Designing a minibinder against UreE

The target is the urease accessory protein UreE from a Gammaproteobacteria bacterium.

Target sequence: MEVFTRLVSASDVAQGRVPLTWERRQKPRQRVRLDSGEEVALLLPRGTTLSDGQRLASEAGRIIEVVAEPEPVSTVRSIDPTSLTRAAYHLGNRHTPVQLGEGWLRYREDHVLDAMIVGLGIGVVPEPEQVPFEPESGAYSHGHSHG

Starting binder sequence: SKELEKKIKKLRKAVDIIKESYEDDDDDEELEEDLELIYDIAKDLFKNMPGGIDLEEIRKKLNELVDEAKKKGKSIADALQEFLEYVLKLVKSQ

Modelled complex:
Amino acid sequence: MEVFTRLVSASDVAQGRVPLTWERRQKPRQRVRLDSGEEVALLLPRGTTLSDGQRLASEAGRIIEVVAEPEPVSTVRSIDPTSLTRAAYHLGNRHTPVQLGEGWLRYREDHVLDAMIVGLGIGVVPEPEQVPFEPESGAYSHGHSHG
Amino acid sequence: SKELEKKIKKLRKAVDIIKESYEDDDDDEELEEDLELIYDIAKDLFKNMPGGIDLEEIRKKLNELVDEAKKKGKSIADALQEFLEYVLKLVKSQ
């Protein structure tokens, strides 16, 4: 099982891809499966997180690319910026990782959060999507993880 | 043999990387995943050794050293180093 231990420049040519959901990209040490079906290990320092497009190198000099795997999310769309601001405020109040976009926001699919959003009475309904999830970093979980 | 020394070097590097996370404060929530990863690497390296290696004993020893370190107030990094030395003695005696 090949072991990948280094972050390397985005300019390096990748020789394989590892699709990972957002939660898995928070885990620097894990066994993963490349899109080829090959199993490899990631062994990166404590606290390393992996962004979409990050290149990793093994000791043998092999380069692989992390790809944000499409995953279940709830998307809230509105032409009213105040509605999105209110939704984002209440999601943030619950320490929810949220991805922010122009005219929309996303969080990992959660029927309890969906019900909360509907209950705000702001005329928006969360819609399920299967897309890459890249929430805002650094705001929601400091030094804590649950196994 | 040269093949055995290469396998030893790979295991040592994996243990060294993982034990850095445990030299100060330990996070028990990630610890079980790290222990499983060390075991999976060791299993992959040594499963086909001539003379046979008891992979279940290797896994048991890893858990014992970690539990003992917790009881004695030793770091998890020290337990992982002791585990590495145990496996090295075991594979070299074959």

All structures and binding effects here are model predictions, and experiments might show something different.

The starting binder is the first template, meaning the best design so far. Its Glu30, in the second helix, forms a salt bridge with the target's Arg29. True or false: Glu30Phe changes predicted binding very little? True, and the template stays. The binder shifts and the new ring lies against the target's Arg46, so a new contact may roughly offset the lost charge pair.

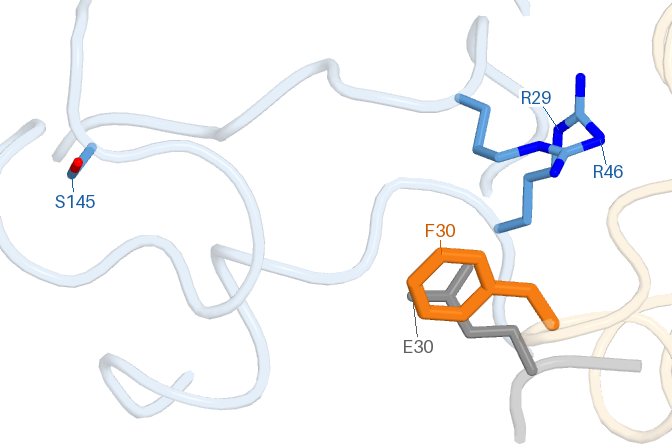
Glu30Phe near the target's Arg29 and Arg46, with the old side chain gray, the new one orange and target residues blue. In every panel, a dashed line is a polar contact in that particular model; some don't hold up in repeat predictions, and the text doesn't count them.

Further along that helix, Glu33 pairs with the target's Lys27, Leu37 rests against its Arg29, Gln30 and Leu43, and Asp44 hydrogen-bonds to its Met1 backbone. Do Glu33Lys, Leu37Lys and Asp44Val together weaken the predicted interaction? Yes, greatly, and they are dropped. The design cannot be placed reliably on the target. Two added lysines facing a positive surface are a plausible cause, though no single change can be blamed.

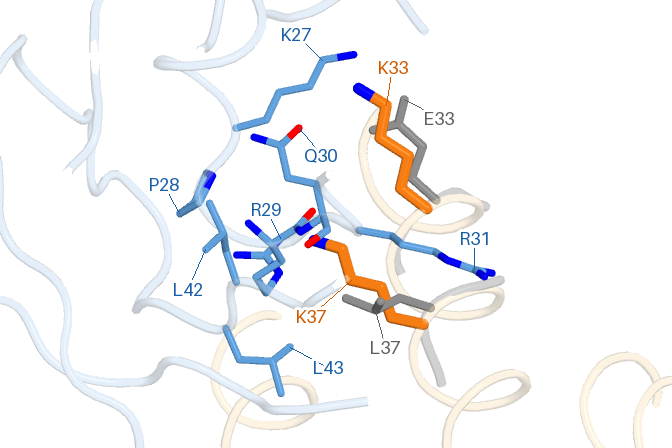
Leu37Lys and Glu33Lys, laid onto the template's pose, near the target's Lys27, Arg29, Gln30 and Leu43.

In the binder's first helix, Lys10 has no lasting contact, while Ser21 hydrogen-bonds to the target's Arg29 and Arg46. Would Lys10Glu with Ser21Asp tighten or loosen the modelled grip? Tighten it, and this design becomes the template. In a shifted pose, Asp21 forms salt bridges with both arginines, and Glu10 meets the target's Glu2 and Val3, hydrogen-bonding to the Val3 backbone. The binder's Tyr22 and Glu30 now engage Arg46 too. Acid probably suits the arginine pair, but either change could supply the gain.

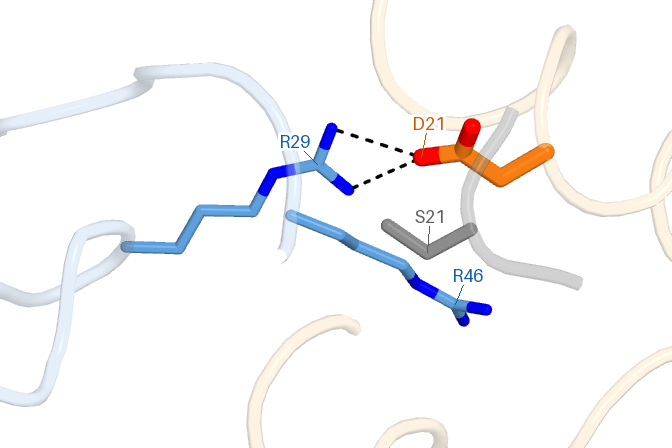
Ser21Asp beside the target's Arg29 and Arg46.

The template's loop residue Tyr22 hydrogen-bonds to the target's Arg46, Glu30 pairs with that same arginine, and Leu37 lies against Arg29 and Gln30. Does a design with Tyr22Phe, Glu30Asp and Leu37Phe show enhanced predicted affinity? No, sharply diminished, so the template stands. No dependable bound arrangement emerges. The changes remove a hydroxyl, shorten an acid and enlarge a central side chain, and any of these could disturb the fit.

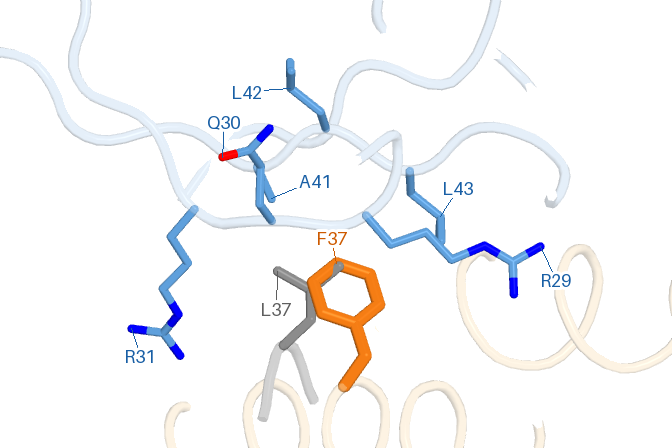
Leu37Phe among the target's Arg29, Gln30, Arg31 and Leu43.

Lys7, early in the binder's first helix, only grazes the target's Met1. True or false: Lys7Ile changes predicted binding very little? False; binding deteriorates, and the lysine stays. Ile7 makes no lasting contact, the binder's Glu10 loses its hold on Glu2 and the Val3 backbone, and its Ile41 leaves the target's Ala41. The effect seems indirect, since Lys7 itself touched so little.

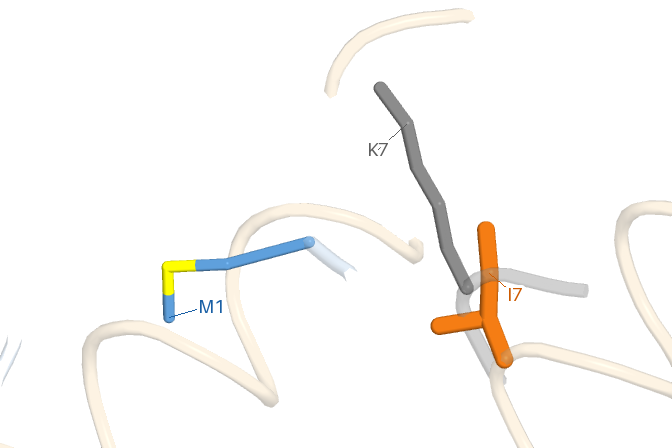
Lys7Ile near the target's Met1.

The binder's Asp27, in the loop, brushes the target's Arg46, and Asp40, in the second helix, forms a salt bridge with Arg31. Do Asp27Glu and Asp40Gly weaken the modelled interaction? No, it is essentially unaffected, and the template is retained. Glu27 has no steady partner, Gly40 only skims Met1 and Arg31, and the binder's Glu10 loses its backbone hydrogen bond. The Arg31 salt bridge appears dispensable.

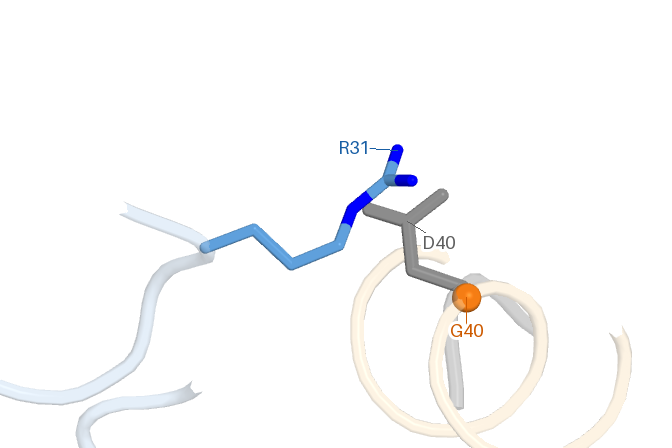
Asp40Gly beside the target's Arg31.

The template's Glu10 contacts the target's Glu2 and Val3, Asp27 lies at the edge of Arg46, and Asp34, in the second helix, bridges Arg29 and Arg46. Would Glu10Leu, Asp27Asn and Asp34Tyr tighten or loosen the predicted grip? Loosen it, by a lot, and none is kept. Leu10 touches only Val3, Asn27 nothing consistently, and Tyr34 only Arg29. The binder's Tyr22 and Glu30 also lose contacts with Arg46. Stripping three acids and loosening the network around that arginine may explain the drop.

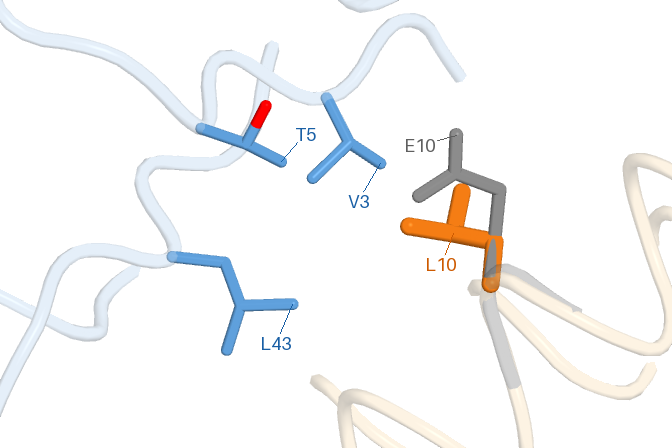
Glu10Leu near the target's Val3, Thr5 and Leu43, with the old binder laid onto the new pose.

Along the binder's second helix, Glu30 pairs with the target's Arg46, Leu37 meets Arg29 and Gln30, and Ile41 rests on Ala41. Does the design with Glu30Lys, Leu37Phe and Ile41Arg show enhanced computed affinity? No, it is much diminished, and the design is set aside. Phe37 extends its reach to Ala41 and Leu43, but Lys30 finds no partner, and Arg41 sits against Met1, close to the target's Arg31. Repulsion between positive charges probably contributes, and the ring's extra contacts do not rescue the design.

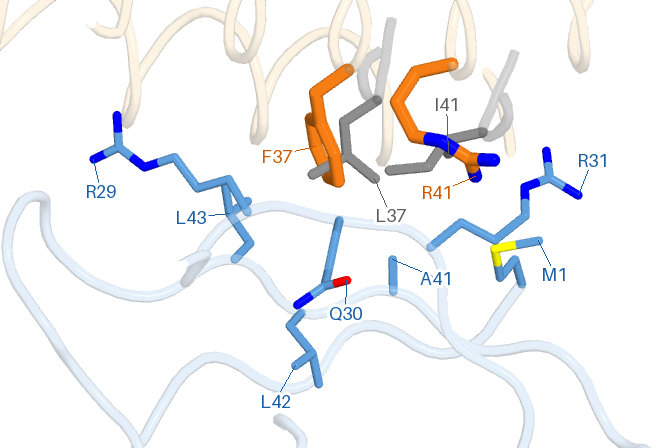
Leu37Phe and Ile41Arg near the target's Met1, Arg29, Arg31, Ala41 and Leu43.

Lys13, in the binder's first helix, forms a salt bridge with the target's Glu59. True or false: Lys13Leu changes predicted binding very little? False; binding improves, and this design is the new template. Leu13 lies against Glu59 without any charge pairing. An exposed salt bridge often earns little, because water competes for both partners. Leucine may cover this spot better, and it also removes a positive charge from a binder facing several arginines.

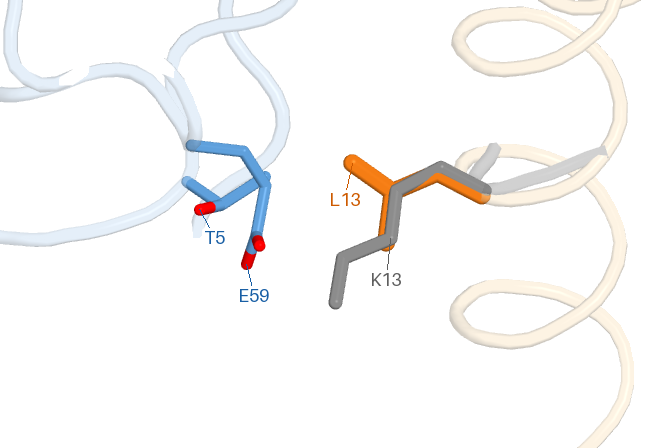
Lys13Leu near the target's Thr5 and Glu59.

The binder's Leu37 still sits against the target's Arg29 and Gln30. Does Leu37Val weaken the predicted interaction? No, it stays about the same, and leucine remains. Val37 keeps both contacts and adds Leu43, while the binder's Ile17 loses Leu43 and its Glu10 loses the backbone hydrogen bond. A smaller aliphatic side chain seems sufficient here.

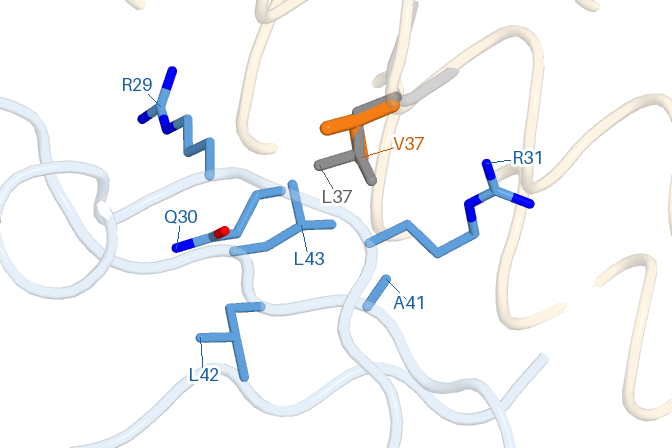
Leu37Val among the target's Arg29, Gln30 and Leu43.

The template's Glu33 makes only glancing contact with the target's Lys27. Would Glu33Asp tighten or loosen the modelled grip? Neither, likely, so the template is unchanged. The shorter acid has no regular partner, which suggests that the original contact contributes little.

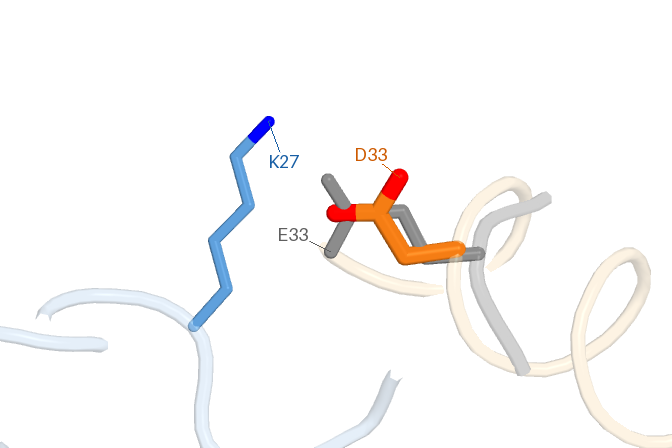
Glu33Asp near the target's Lys27.

In the binder, Glu10 contacts the target's Glu2 and Val3, Ala14 in the same helix just reaches Leu43, and Glu30 pairs with Arg46. Does the design with Glu10Ile, Ala14Ile and Glu30Gln show enhanced predicted affinity? No, greatly diminished, and it is discarded. Ile14 settles against Val3 and Leu43, but Ile10 hardly reaches Val3 and Gln30 hardly reaches Arg46. The binder's Asp34 also loses its bridge to Arg46. The added hydrophobic contact apparently cannot offset these losses, or the larger residue at 14 may itself crowd the interface.

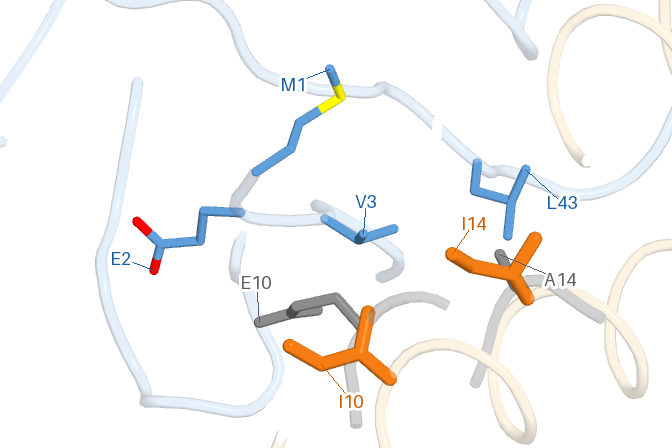
Glu10Ile and Ala14Ile near the target's Glu2, Val3 and Leu43.

The template's Glu30 pairs with the target's Arg46, Leu37 meets Arg29 and Gln30, and Lys43, later in the second helix, sits near the like-charged Arg31. True or false: Glu30Leu, Leu37Tyr and Lys43Ser together change predicted binding very little? False; binding deteriorates badly, and the template holds. Leu30 and Ser43 have no stable contacts, while Tyr37 adds Ala41 and Leu43. The binder's Glu10 trades Glu2 and the Val3 backbone for a salt bridge with Arg31. The large ring may displace the helices, though every design with a ring at 37 also alters position 30.

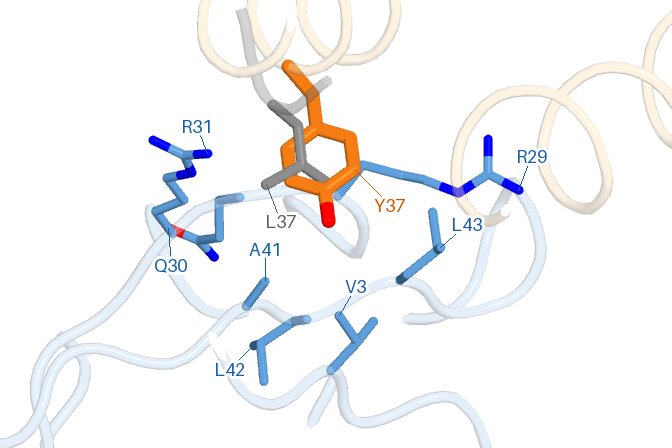
Leu37Tyr among the target's Arg29, Gln30, Ala41 and Leu43.

The binder's Ile18, in the first helix, rests on the target's Leu43, Tyr22 lies against Arg46 and hydrogen-bonds to it, and Glu33 skims Lys27. Do Ile18Trp, Tyr22Gln and Glu33Asp weaken the computed interaction? Yes, severely, and they are not adopted. Trp18 leaves Leu43 and only brushes Arg29, and Gln22 loses Arg46, although Asp33 gains a salt bridge with Lys27. Since Glu33Asp alone makes little difference, the lost contacts at 18 and 22 are the likelier causes.

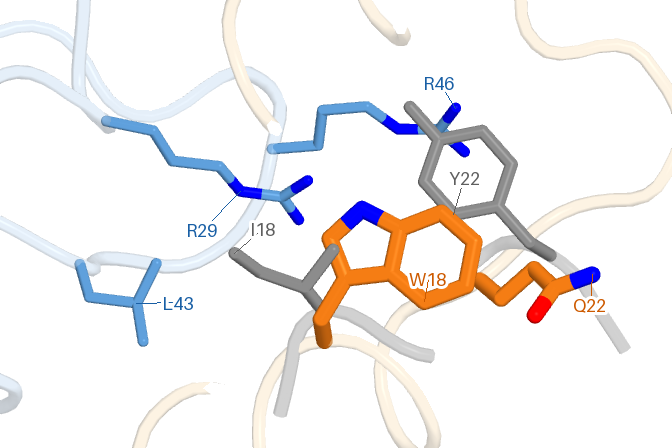
Ile18Trp and Tyr22Gln near the target's Arg29, Leu43 and Arg46.

Of the acids in the binder's second helix, Glu30 pairs with the target's Arg46, Glu33 grazes Lys27, and Asp34 bridges Arg29 and Arg46. Would Glu30Phe, Glu33Asp and Asp34Thr tighten or loosen the predicted grip? Tighten it, and all three enter the template. Phe30 lies against Pro28, Arg29 and Arg46, Thr34 hydrogen-bonds to Arg29, and Asp33 stays peripheral. The binder's Asp21 and Tyr22 give up their polar links to Arg46. An aromatic face suits both proline and arginine, so close packing may more than replace the salt bridges. Glu30Phe alone was neutral in the starting binder, so any benefit probably depends on Thr34 or on the earlier changes.

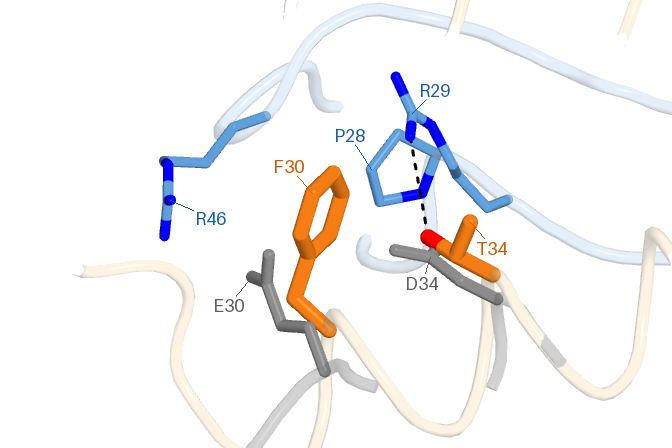
Glu30Phe and Asp34Thr near the target's Pro28, Arg29 and Arg46.

The template now has Leu13 against the target's Glu59 and Phe30 against Pro28, Arg29 and Arg46. Does a design with Leu13Lys and Phe30Asp show enhanced predicted affinity? No, heavily diminished, and both changes are dropped. Lys13 touches Glu59 without a salt bridge, Asp30 only skims Arg46 and Gly47, and the binder's Glu10 leaves Glu2 and Val3. Undoing the earlier gain at 13 and losing the ring's broad contact probably both matter.

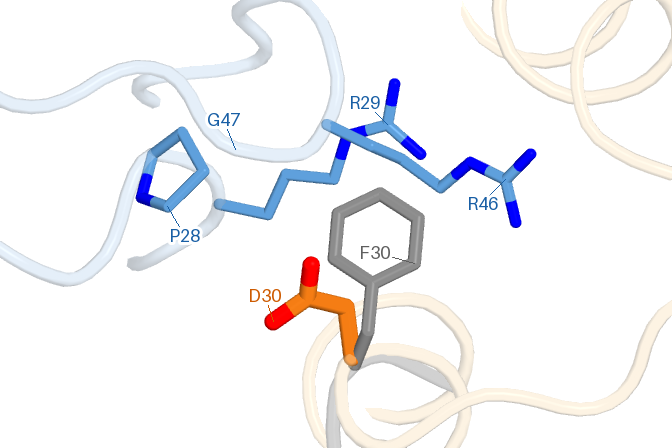
Phe30Asp near the target's Pro28, Arg29, Arg46 and Gly47.

The binder's Asp40 still forms its salt bridge with the target's Arg31. True or false: Asp40Asn changes predicted binding very little? True, and aspartate stays. Asn40 hydrogen-bonds to Arg31 instead, while the binder's Phe30 loses Pro28 and its Leu37 loses Arg31. As the glycine design also suggests, this position seems not to need a charge.

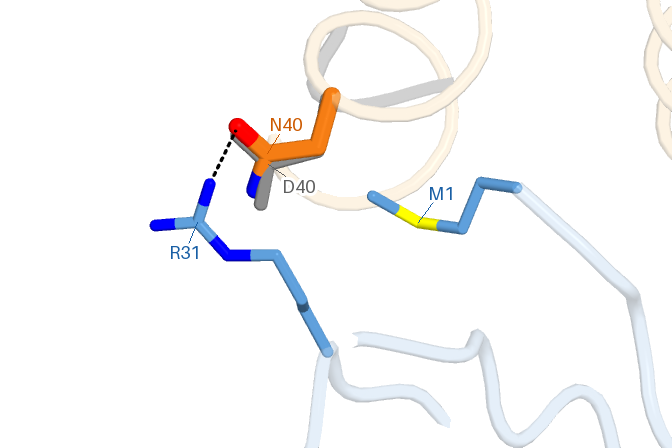
Asp40Asn near the target's Met1 and Arg31.

The best design overall carries Lys10Glu, Lys13Leu, Ser21Asp, Glu30Phe, Glu33Asp and Asp34Thr. Its interface is modelled with confidence, and it is predicted to bind far better than the starting binder.

Final binder sequence: SKELEKKIKELRLAVDIIKEDYEDDDDDEFLEDTLELIYDIAKDLFKNMPGGIDLEEIRKKLNELVDEAKKKGKSIADALQEFLEYVLKLVKSQ

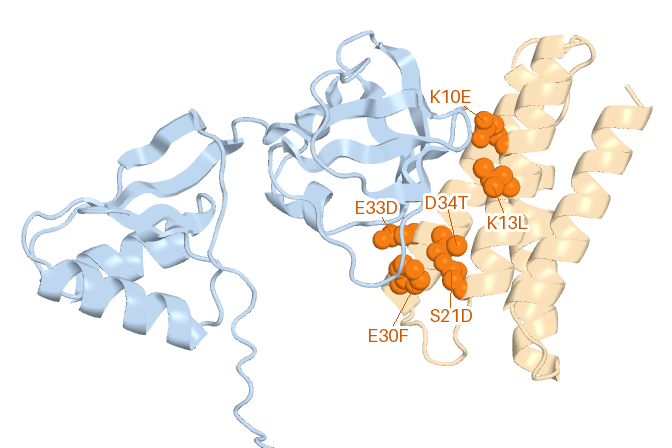
The final complex, with the target pale blue, the binder pale orange and the side chains that differ from the start as orange spheres.

Against this target, the predictions favor aliphatic side chains at the center of the interface: the binder's Ile17 and Ile18 on the target's Leu43, and leucine or valine at 37 beside Arg29 and Gln30. Around Arg29 and Arg46 they favor a mix of acids and packing. The binder's Asp21 pairs with Arg29, Glu23 and Asp26 pair with Arg46, and Phe30 covers both arginines, with Thr34 hydrogen-bonding alongside. In the first helix, they favor glutamate at 10 near the target's Val3 backbone, leucine at 13 against Glu59, and keeping Lys7. Binder positions 33 and 40 look tolerant.

The predictions argue against adding positive charge opposite the target's arginines, placing large rings at binder positions 18 or 37, and replacing Glu10 with a hydrophobic residue. These warnings come from designs with several changes at once, so they are less certain than the lessons from single changes.